A helix that displays leucines among charged side chains poses a mixed chemical problem: a binder has to cover the nonpolar patch without leaving the neighbouring charges short of water or partners. Such a helix forms the core of this site on a helix-turn-helix domain-containing protein from Streptomyces, and the binder was a nanobody. All structures and binding effects described here came from computation, and none should be taken as a laboratory measurement.

Target sequence: MPLRTNGGAVRERRLLKGLTIAEFARHAEYSANHVSQIELGHENGGLGFLRAAAEILDCSIEDITEGVVPRRSPSEASTASASTDAA

Starting nanobody: QVQLQESGGGLVQAGSSLRLACAATGSIVSIYLQGWYRQAPGKQRGMVAIISISGLKNYADSVKGRFTISRDNAKNTVYLQMNSLKPEDTATYYCHAIQLDPSLGGNALLHYWGQGTQVTVSS

Co-folded model of the target and the binder:
């Protein structure tokens, strides 16, 4: 069964934890650009990303996974650009 | 532009309750997260509670079980119910909002802060 990361859920939960993309990427051992593209729904992280993200975000893999049906992003703005996560 | 207005602070005895409110006005359509931070003298500003547009909540460990964040979408107002107040809760409480900037494709974040409201809890 294919797993697809729900990028909007990842971004929402990352922001809830007060983590920048750079901080989150470092902990997940992914590049910041790759994390940004996953959050925007432009790339899929796969199971490895989902496991790392769920641990960092203190949630279940299900919370950040889309089913086998087309994904739905909570973000209304989906064009790619680098994000500034000031705190 | 988003404007945030806090209310509900004051001087109370330990064990008392207070309810803070943060009303948002202006261009509020794309507000993504709202919450409360606090700063006591000589300390860094720290997260107290935040609520996302989908209703997910996060609390500082020190307030879990005593504080509850909620949102009234009809009034565009976020509330912080503070029960069982302790002297260590004494701080200036700031309302905070994060807005996704739609003109930059949703990756840019705009941060807004209120002026702050004082909460003082005496022994």
């Amino acid at each position: 069964m294919p797993l697809r990361t729900n990028g909007g859920a990842v971004r929402e939960r990352r922001l809830l934890k007060g983590l920048t993309i750079a901080e989150f990427a470092r902990h997940a051992e992914y590049s910041a650009n790759h994390v940004s593209q996953i959050e925007l729904g432009h790339e899929n992280g796969g199971l490895g990303f989902l496991r790392a993200a769920a641990e960092i975000l203190d949630c279940s893999i299900e919370d950040i996974t889309e089913g086998v049906v087309p994904r739905r992003s909570p973000s209304e703005a989906s064009t790619a650009s680098a994000s500034t996560d000031a705190a | 532009q988003v404007q945030l207005q806090e209310s509900g602070g004051g001087l109370v005895q330990a064990g008392s309750s207070l309810r803070l409110a943060c009303a948002a006005t202006g261009s509020i359509v794309s507000i993504y997260l709202q919450g409360w931070y606090r700063q006591a003298p000589g300390k860094q500003r720290g997260m107290v509670a935040i609520i996302s547009i989908s209703g997910l909540k996060n609390y500082a460990d020190s307030v879990k079980g005593r504080f509850t964040i909620s949102r009234d979408n009809a009034k565009n107002t976020v509330y912080l119910q503070m029960n069982s107040l302790k002297p260590e809760d004494t701080a200036t409480y700031y309302c905070h909002a994060i807005q996704l900037d739609p003109s930059l494709g949703g990756n840019a974040l705009l941060h807004y802060w209120g002026q702050g409201t004082q909460v003082t809890v005496s022994s």

Residues are numbered sequentially along each chain, without an antibody numbering scheme. The site comprised the target's helical R11, E12, R13, L15, L16 and K17, the loop residue G18 just beyond them, and I21, S36 and L40 in other helical segments. All substitutions were in the nanobody.

In the starting model, Y32 in CDR1 lay against the target's E12 and L15, and L33 against L15 and L16. In CDR2, S52 and S54 hydrogen-bonded to E12, while I50, S52 and L56 surrounded L16 and N58 bonded to its backbone. In CDR3, G106 and N107 bonded to R11, and L109 rested on L15. This was the initial working design, against which mutants were compared until one replaced it.

G105I+L109Q+H111F, all in CDR3, was predicted to weaken binding and was not kept. Neither G105 nor H111 had made a steady contact, whereas L109 had covered the target's L15. A polar glutamine may suit that leucine poorly, but the mutant had no reliable pose in which to check this.

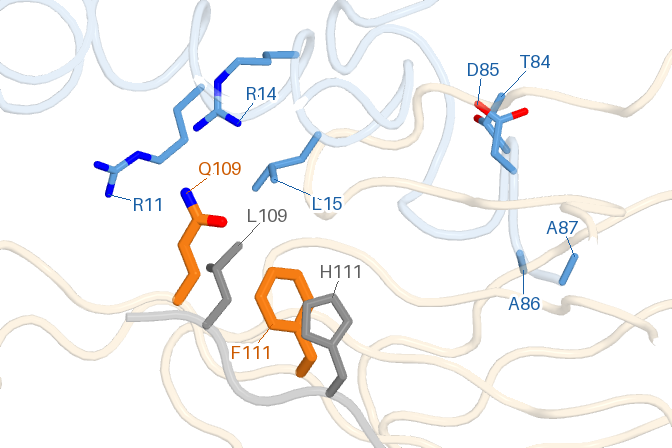
L109Q and H111F near the target's R11, R14 and L15, with old side chains in gray, new ones in orange and target residues in blue. In every panel, a dashed line is a polar contact in that particular model; the text goes by what most predictions agree on, which may be fewer bonds.

L56K+G106V+L109A was predicted to destabilize the complex severely, and no convincing pose emerged. L56 in CDR2 had lain across the target's E12, R13 and L16, so lysine would bring a positive charge close to R13. In CDR3, valine would restrict the G106 backbone that had bonded to R11, and alanine would reach less of L15. Any of these could have contributed.

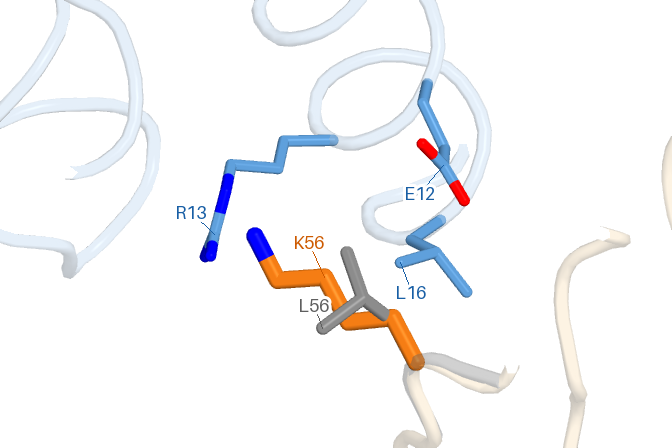
L56K overlaid on the earlier pose, beside the target's E12, R13 and L16.

N58R+L109V was predicted to bind more tightly. In CDR2, N58 had bonded only to the backbone of the target's L16, while arginine bonded to the backbones of both L16 and K17 and lay against both residues. Carbonyls at the end of a helix are good partners for arginine, which may have offset the like charge of K17 nearby. V109 in CDR3 still covered L15, although S52 lost its contact with L16. The pair entered the working design together.

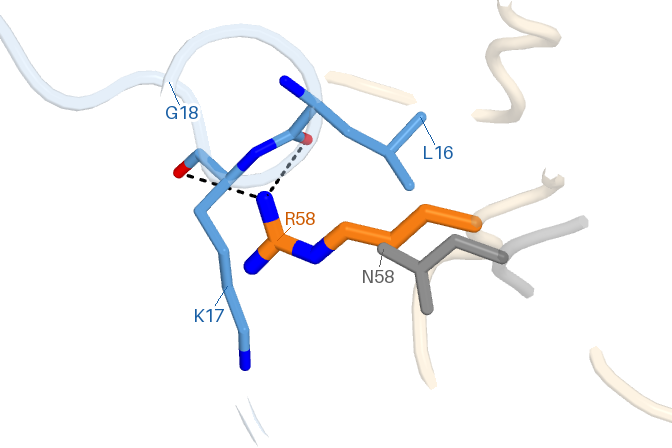
N58R beside the target's L16, K17 and G18.

Y32Q+L33I+L104S was predicted to stabilize the complex. In CDR1, glutamine kept the tyrosine's contact with the target's L15 but gave up E12, and I33 covered L15 and L16 as leucine had. Position 104 in CDR3 made no steady contact before or after. The nanobody shifted on the target, perhaps to a better fit, though the contacts did not explain the gain. All three substitutions were carried forward.

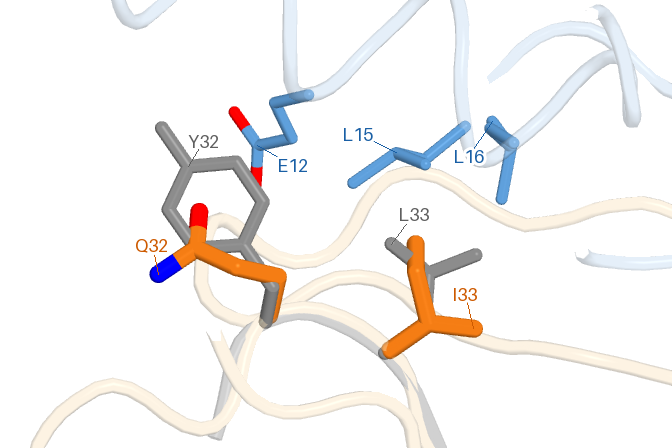
L33I and Y32Q at the target's E12, L15 and L16, with the old binder overlaid on the new pose.

For S52K+R58W+V109W, the prediction was much weaker binding, with no dependable pose. Lysine could in principle pair with the target's E12, but it is far longer than the serine that had bonded there. Tryptophan at 58 could not reproduce arginine's several hydrogen-bond donors, and at 109 it may have been too bulky for the space beside L15.

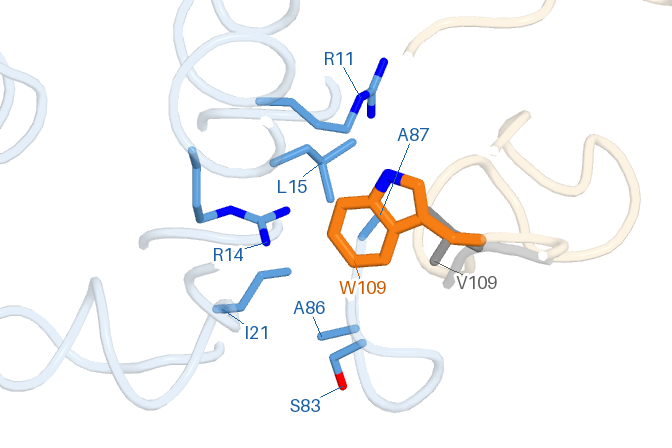
V109W overlaid on the earlier pose, near the target's R11, R14, L15 and I21.

R58Y+G106D+N107L was predicted to be strongly deleterious. Y58 stayed against the target's L16 and bonded to R13, but both backbone bonds at the helix end disappeared. In CDR3, D106 only grazed R11 and L40, as glycine by then did, and L107 lost the bond that asparagine now made to S36. As the pose moved, S52 regained L16 and V109 left L15. The losses at the helix end and L15 plausibly outweighed the new contacts.

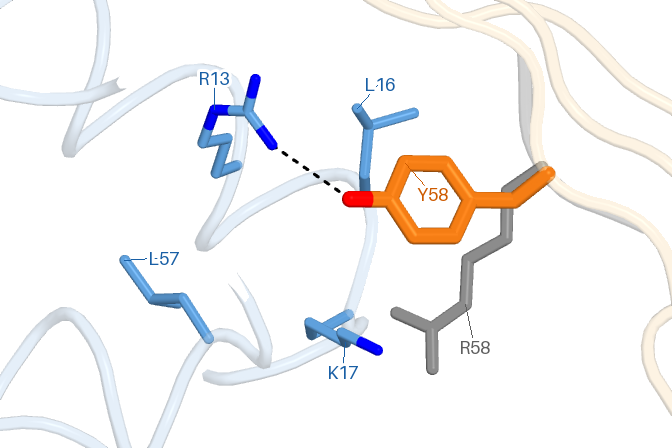
R58Y near the target's R13, L16 and K17, with the old binder overlaid on the new pose.

The CDR2 mutant S52T+K57N+R58N was predicted to bind more weakly. Threonine preserved the hydrogen bond to the target's E12 and added contact with L16, and position 57 remained peripheral. In the shifted pose, N58 touched L16 but made neither of arginine's backbone bonds, which seemed the likeliest cost.

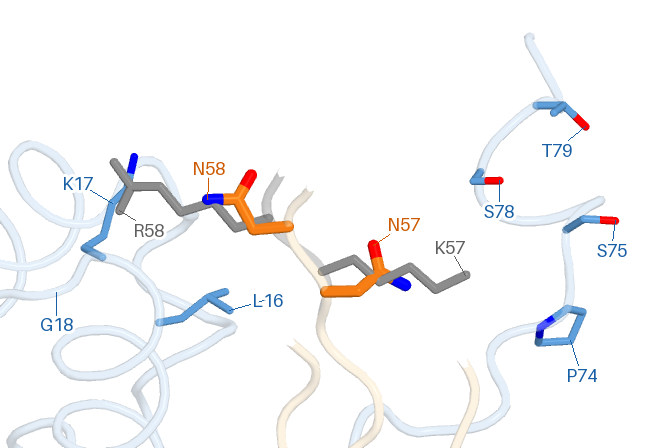
R58N and K57N near the target's L16, K17 and G18.

I28T+S30N+N107A was predicted to be beneficial. The two CDR1 positions had no steady contact in either form. In CDR3, alanine gave up the hydrogen bond to the target's S36 and merely brushed I21, S36 and L40, while the pose shifted. The contacts offered no clear reason for the gain, but they showed that the S36 bond was dispensable in this combination. This mutant became the working design.

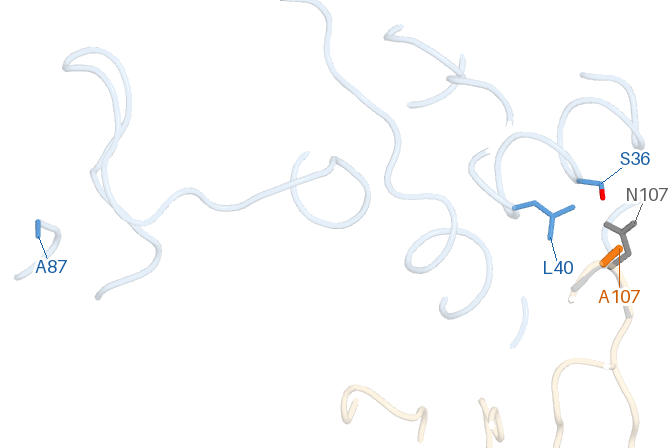
N107A near the target's S36 and L40.

I33M+S54K was predicted to weaken binding greatly. M33 in CDR1 still covered the target's L15 and L16. S54 in CDR2 had held E12 through both its hydroxyl and its backbone, whereas lysine only lay against it, and the backbone bond from I53 to E12 also vanished as the pose changed. An opposite charge was apparently no substitute for short, well-aligned hydrogen bonds.

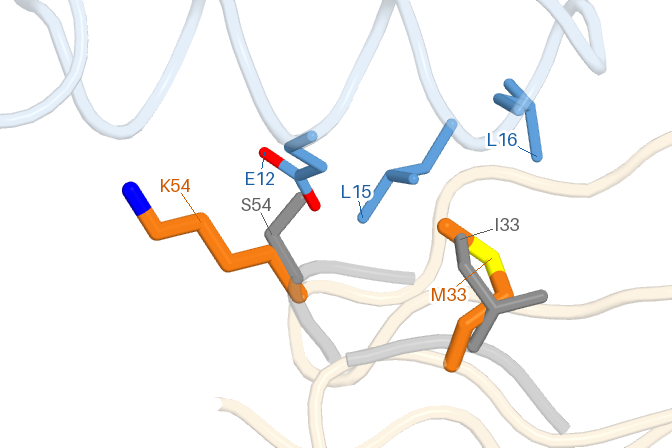
I33M and S54K at the target's E12, L15 and L16.

A large destabilization of the complex was predicted for I33F+I51L. F33 kept the target's L15 and L16 and reached E12 as well, while L51 in CDR2 lost a marginal contact with L16. The nanobody moved, breaking the I53 bond to E12 and separating I98 in CDR3 from L15. The aromatic ring may have wedged the surfaces apart, although its effect was not isolated.

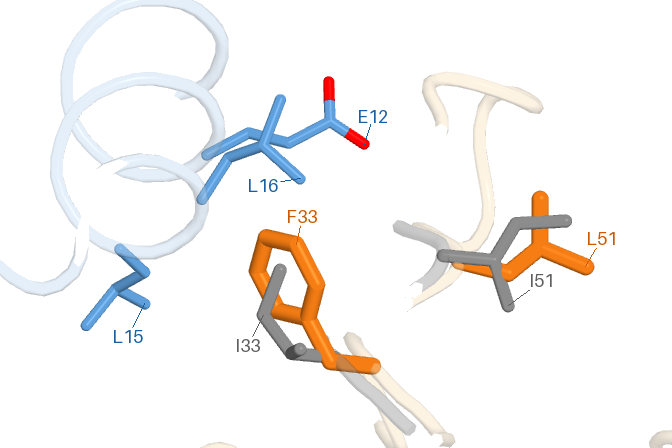
I33F and I51L near the target's E12, L15 and L16.

I53P+R58N, both in CDR2, was predicted to bind far more weakly. Proline has no backbone NH, so it could not donate the bond that I53 had made to the target's E12. In the altered pose, N58 scarcely reached L16 and made no bond to the helix end. Two polar anchors were thus lost at once.

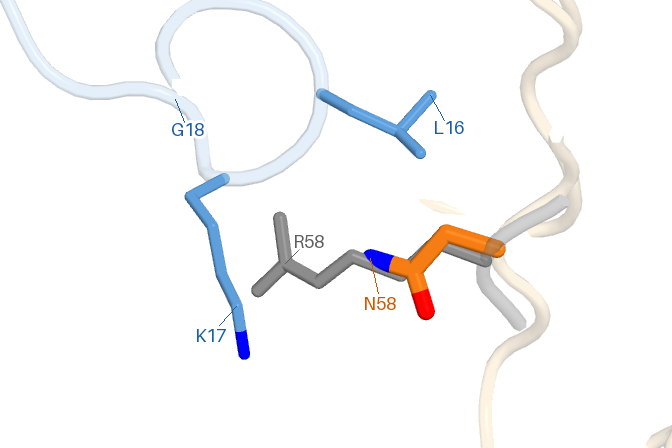
R58N beside the target's L16, K17 and G18.

I50T+L100I+G105K was predicted to be deleterious. The smaller, more polar T50 in CDR2 largely withdrew from the target's L16. In CDR3, I100 lay against R11 as leucine had, and position 105 still only skimmed L40. The pose shifted and R58 lost both backbone bonds, suggesting that good packing around L16 may help hold the arginine in place.

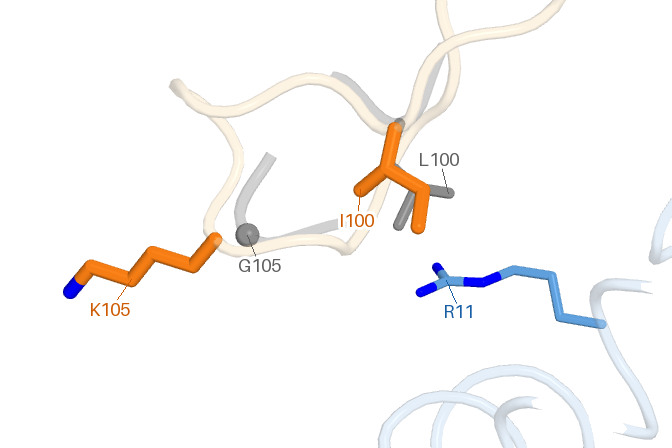
L100I and G105K, with the target's R11.

S52I+L56F was predicted to destabilize the complex sharply, and it yielded no trustworthy pose. Isoleucine removed the hydroxyl that had bonded to the target's E12, putting hydrocarbon where a carboxylate had found a partner. Phenylalanine may also have fitted less well than leucine between R13 and L16.

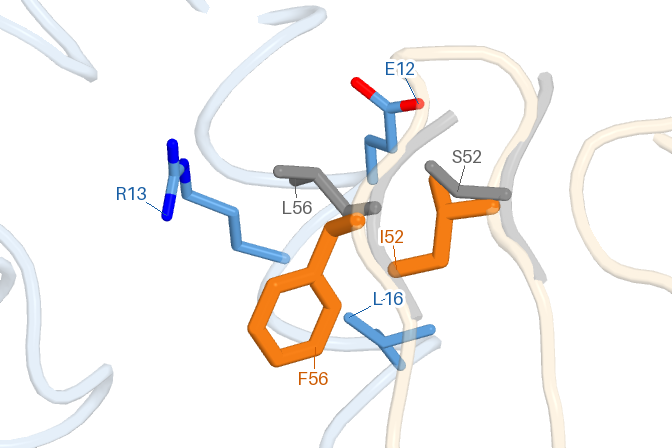
L56F and S52I overlaid on the earlier pose, at the target's E12, R13 and L16.

With I50R+I53N+L56Y, binding was predicted to weaken greatly, and the model did not settle on a pose. I50 and L56 had both covered the target's L16, and a charged arginine and a larger, hydroxyl-bearing tyrosine probably suited that leucine less well. N53 still had a backbone NH, but whether it could reach E12 was unknown.

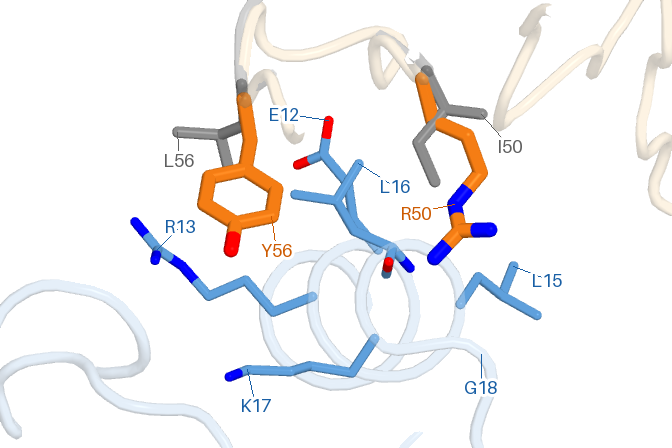
L56Y and I50R overlaid on the earlier pose, along the target helix including E12, R13, L16 and K17.

I53L+L56A was predicted to be highly deleterious. Alanine lost the target's R13 and nearly lost L16. L53 no longer bonded to E12 through its backbone, and R58 lost its bond to K17 in the displaced pose. Shortening residue 56 may have loosened the whole CDR2 contact, though the change at 53 could also have reshaped the loop.

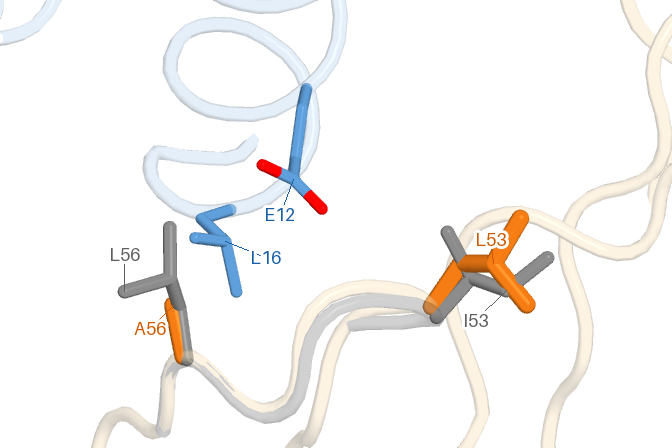
L56A and I53L near the target's E12 and L16, with the old binder overlaid on the new pose.

Much weaker binding was predicted for I50F+S52R+I53S, which gave no credible pose. Phenylalanine added bulk at a position that had touched the target's L16, and arginine replaced the short E12 partner at 52. Like the earlier lysine and isoleucine, arginine may have been too large there, but each had been accompanied by other substitutions.

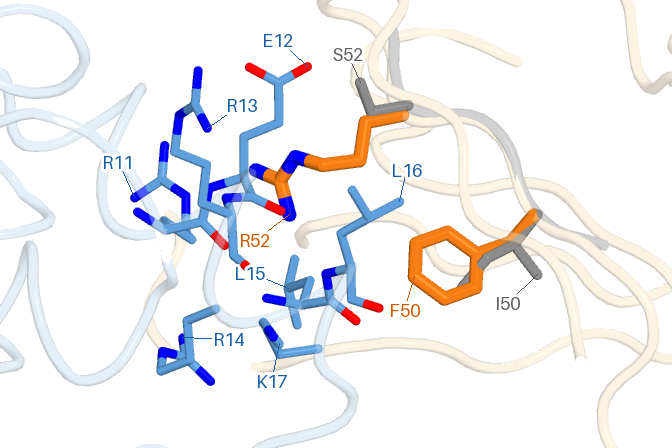
S52R and I50F overlaid on the earlier pose, along the target helix from R11 to K17.

I53S+R58N+S104G was predicted to weaken binding. The pose shifted, and S53 lost the backbone bond to the target's E12, hinting that isoleucine helped set the loop's shape. N58 kept a bond to the L16 backbone but lost K17 and arginine's packing. Position 104 remained away from the target.

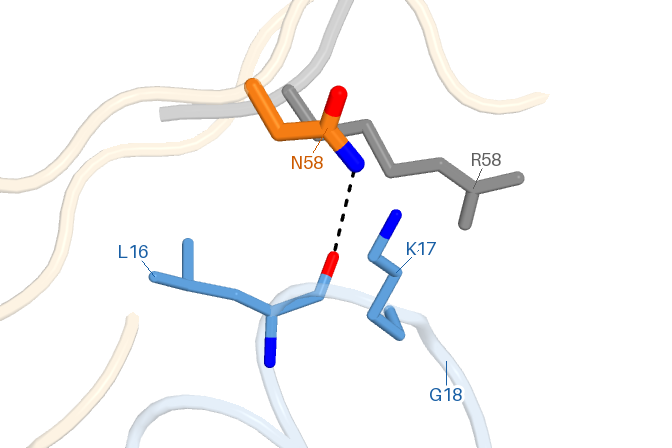
R58N near the target's L16, K17 and G18.

The best design overall was therefore the one carrying I28T+S30N+Y32Q+L33I+N58R+L104S+N107A+L109V. It was predicted to bind much more tightly than the starting nanobody, with moderate confidence in the modelled interface.

Final nanobody: QVQLQESGGGLVQAGSSLRLACAATGSTVNIQIQGWYRQAPGKQRGMVAIISISGLKRYADSVKGRFTISRDNAKNTVYLQMNSLKPEDTATYYCHAIQLDPSSGGAAVLHYWGQGTQVTVSS

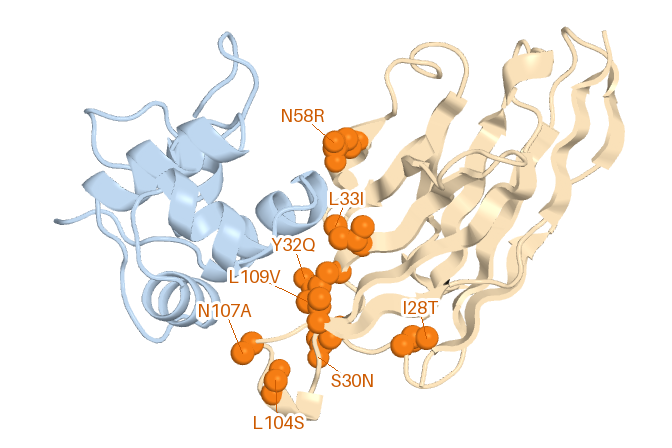
The whole final complex, with the target in pale blue, the nanobody in pale orange and the side chains that differ from the start as orange spheres.

Since every mutant combined substitutions, the preferences of individual positions remained inferences. The predictions favored a binder that held the target's E12 with small hydroxyl side chains at 52 and 54 and with the backbone of 53 and 54, keeping isoleucine at 53. They favored medium-sized aliphatic residues over the two leucines: I33, I50 and L56 on L16, and I33, I98 and V109 on L15, with Q32 alongside. Arginine was preferred at 58, where it reached the backbones of L16 and K17, while L100 lay against R11 and no bond to S36 was needed. The models disfavored combinations that placed long cationic side chains at 52 or 54, proline at 53, aromatic bulk at 33, 50, 56 or 109, or shorter or more polar residues at 50 and 56.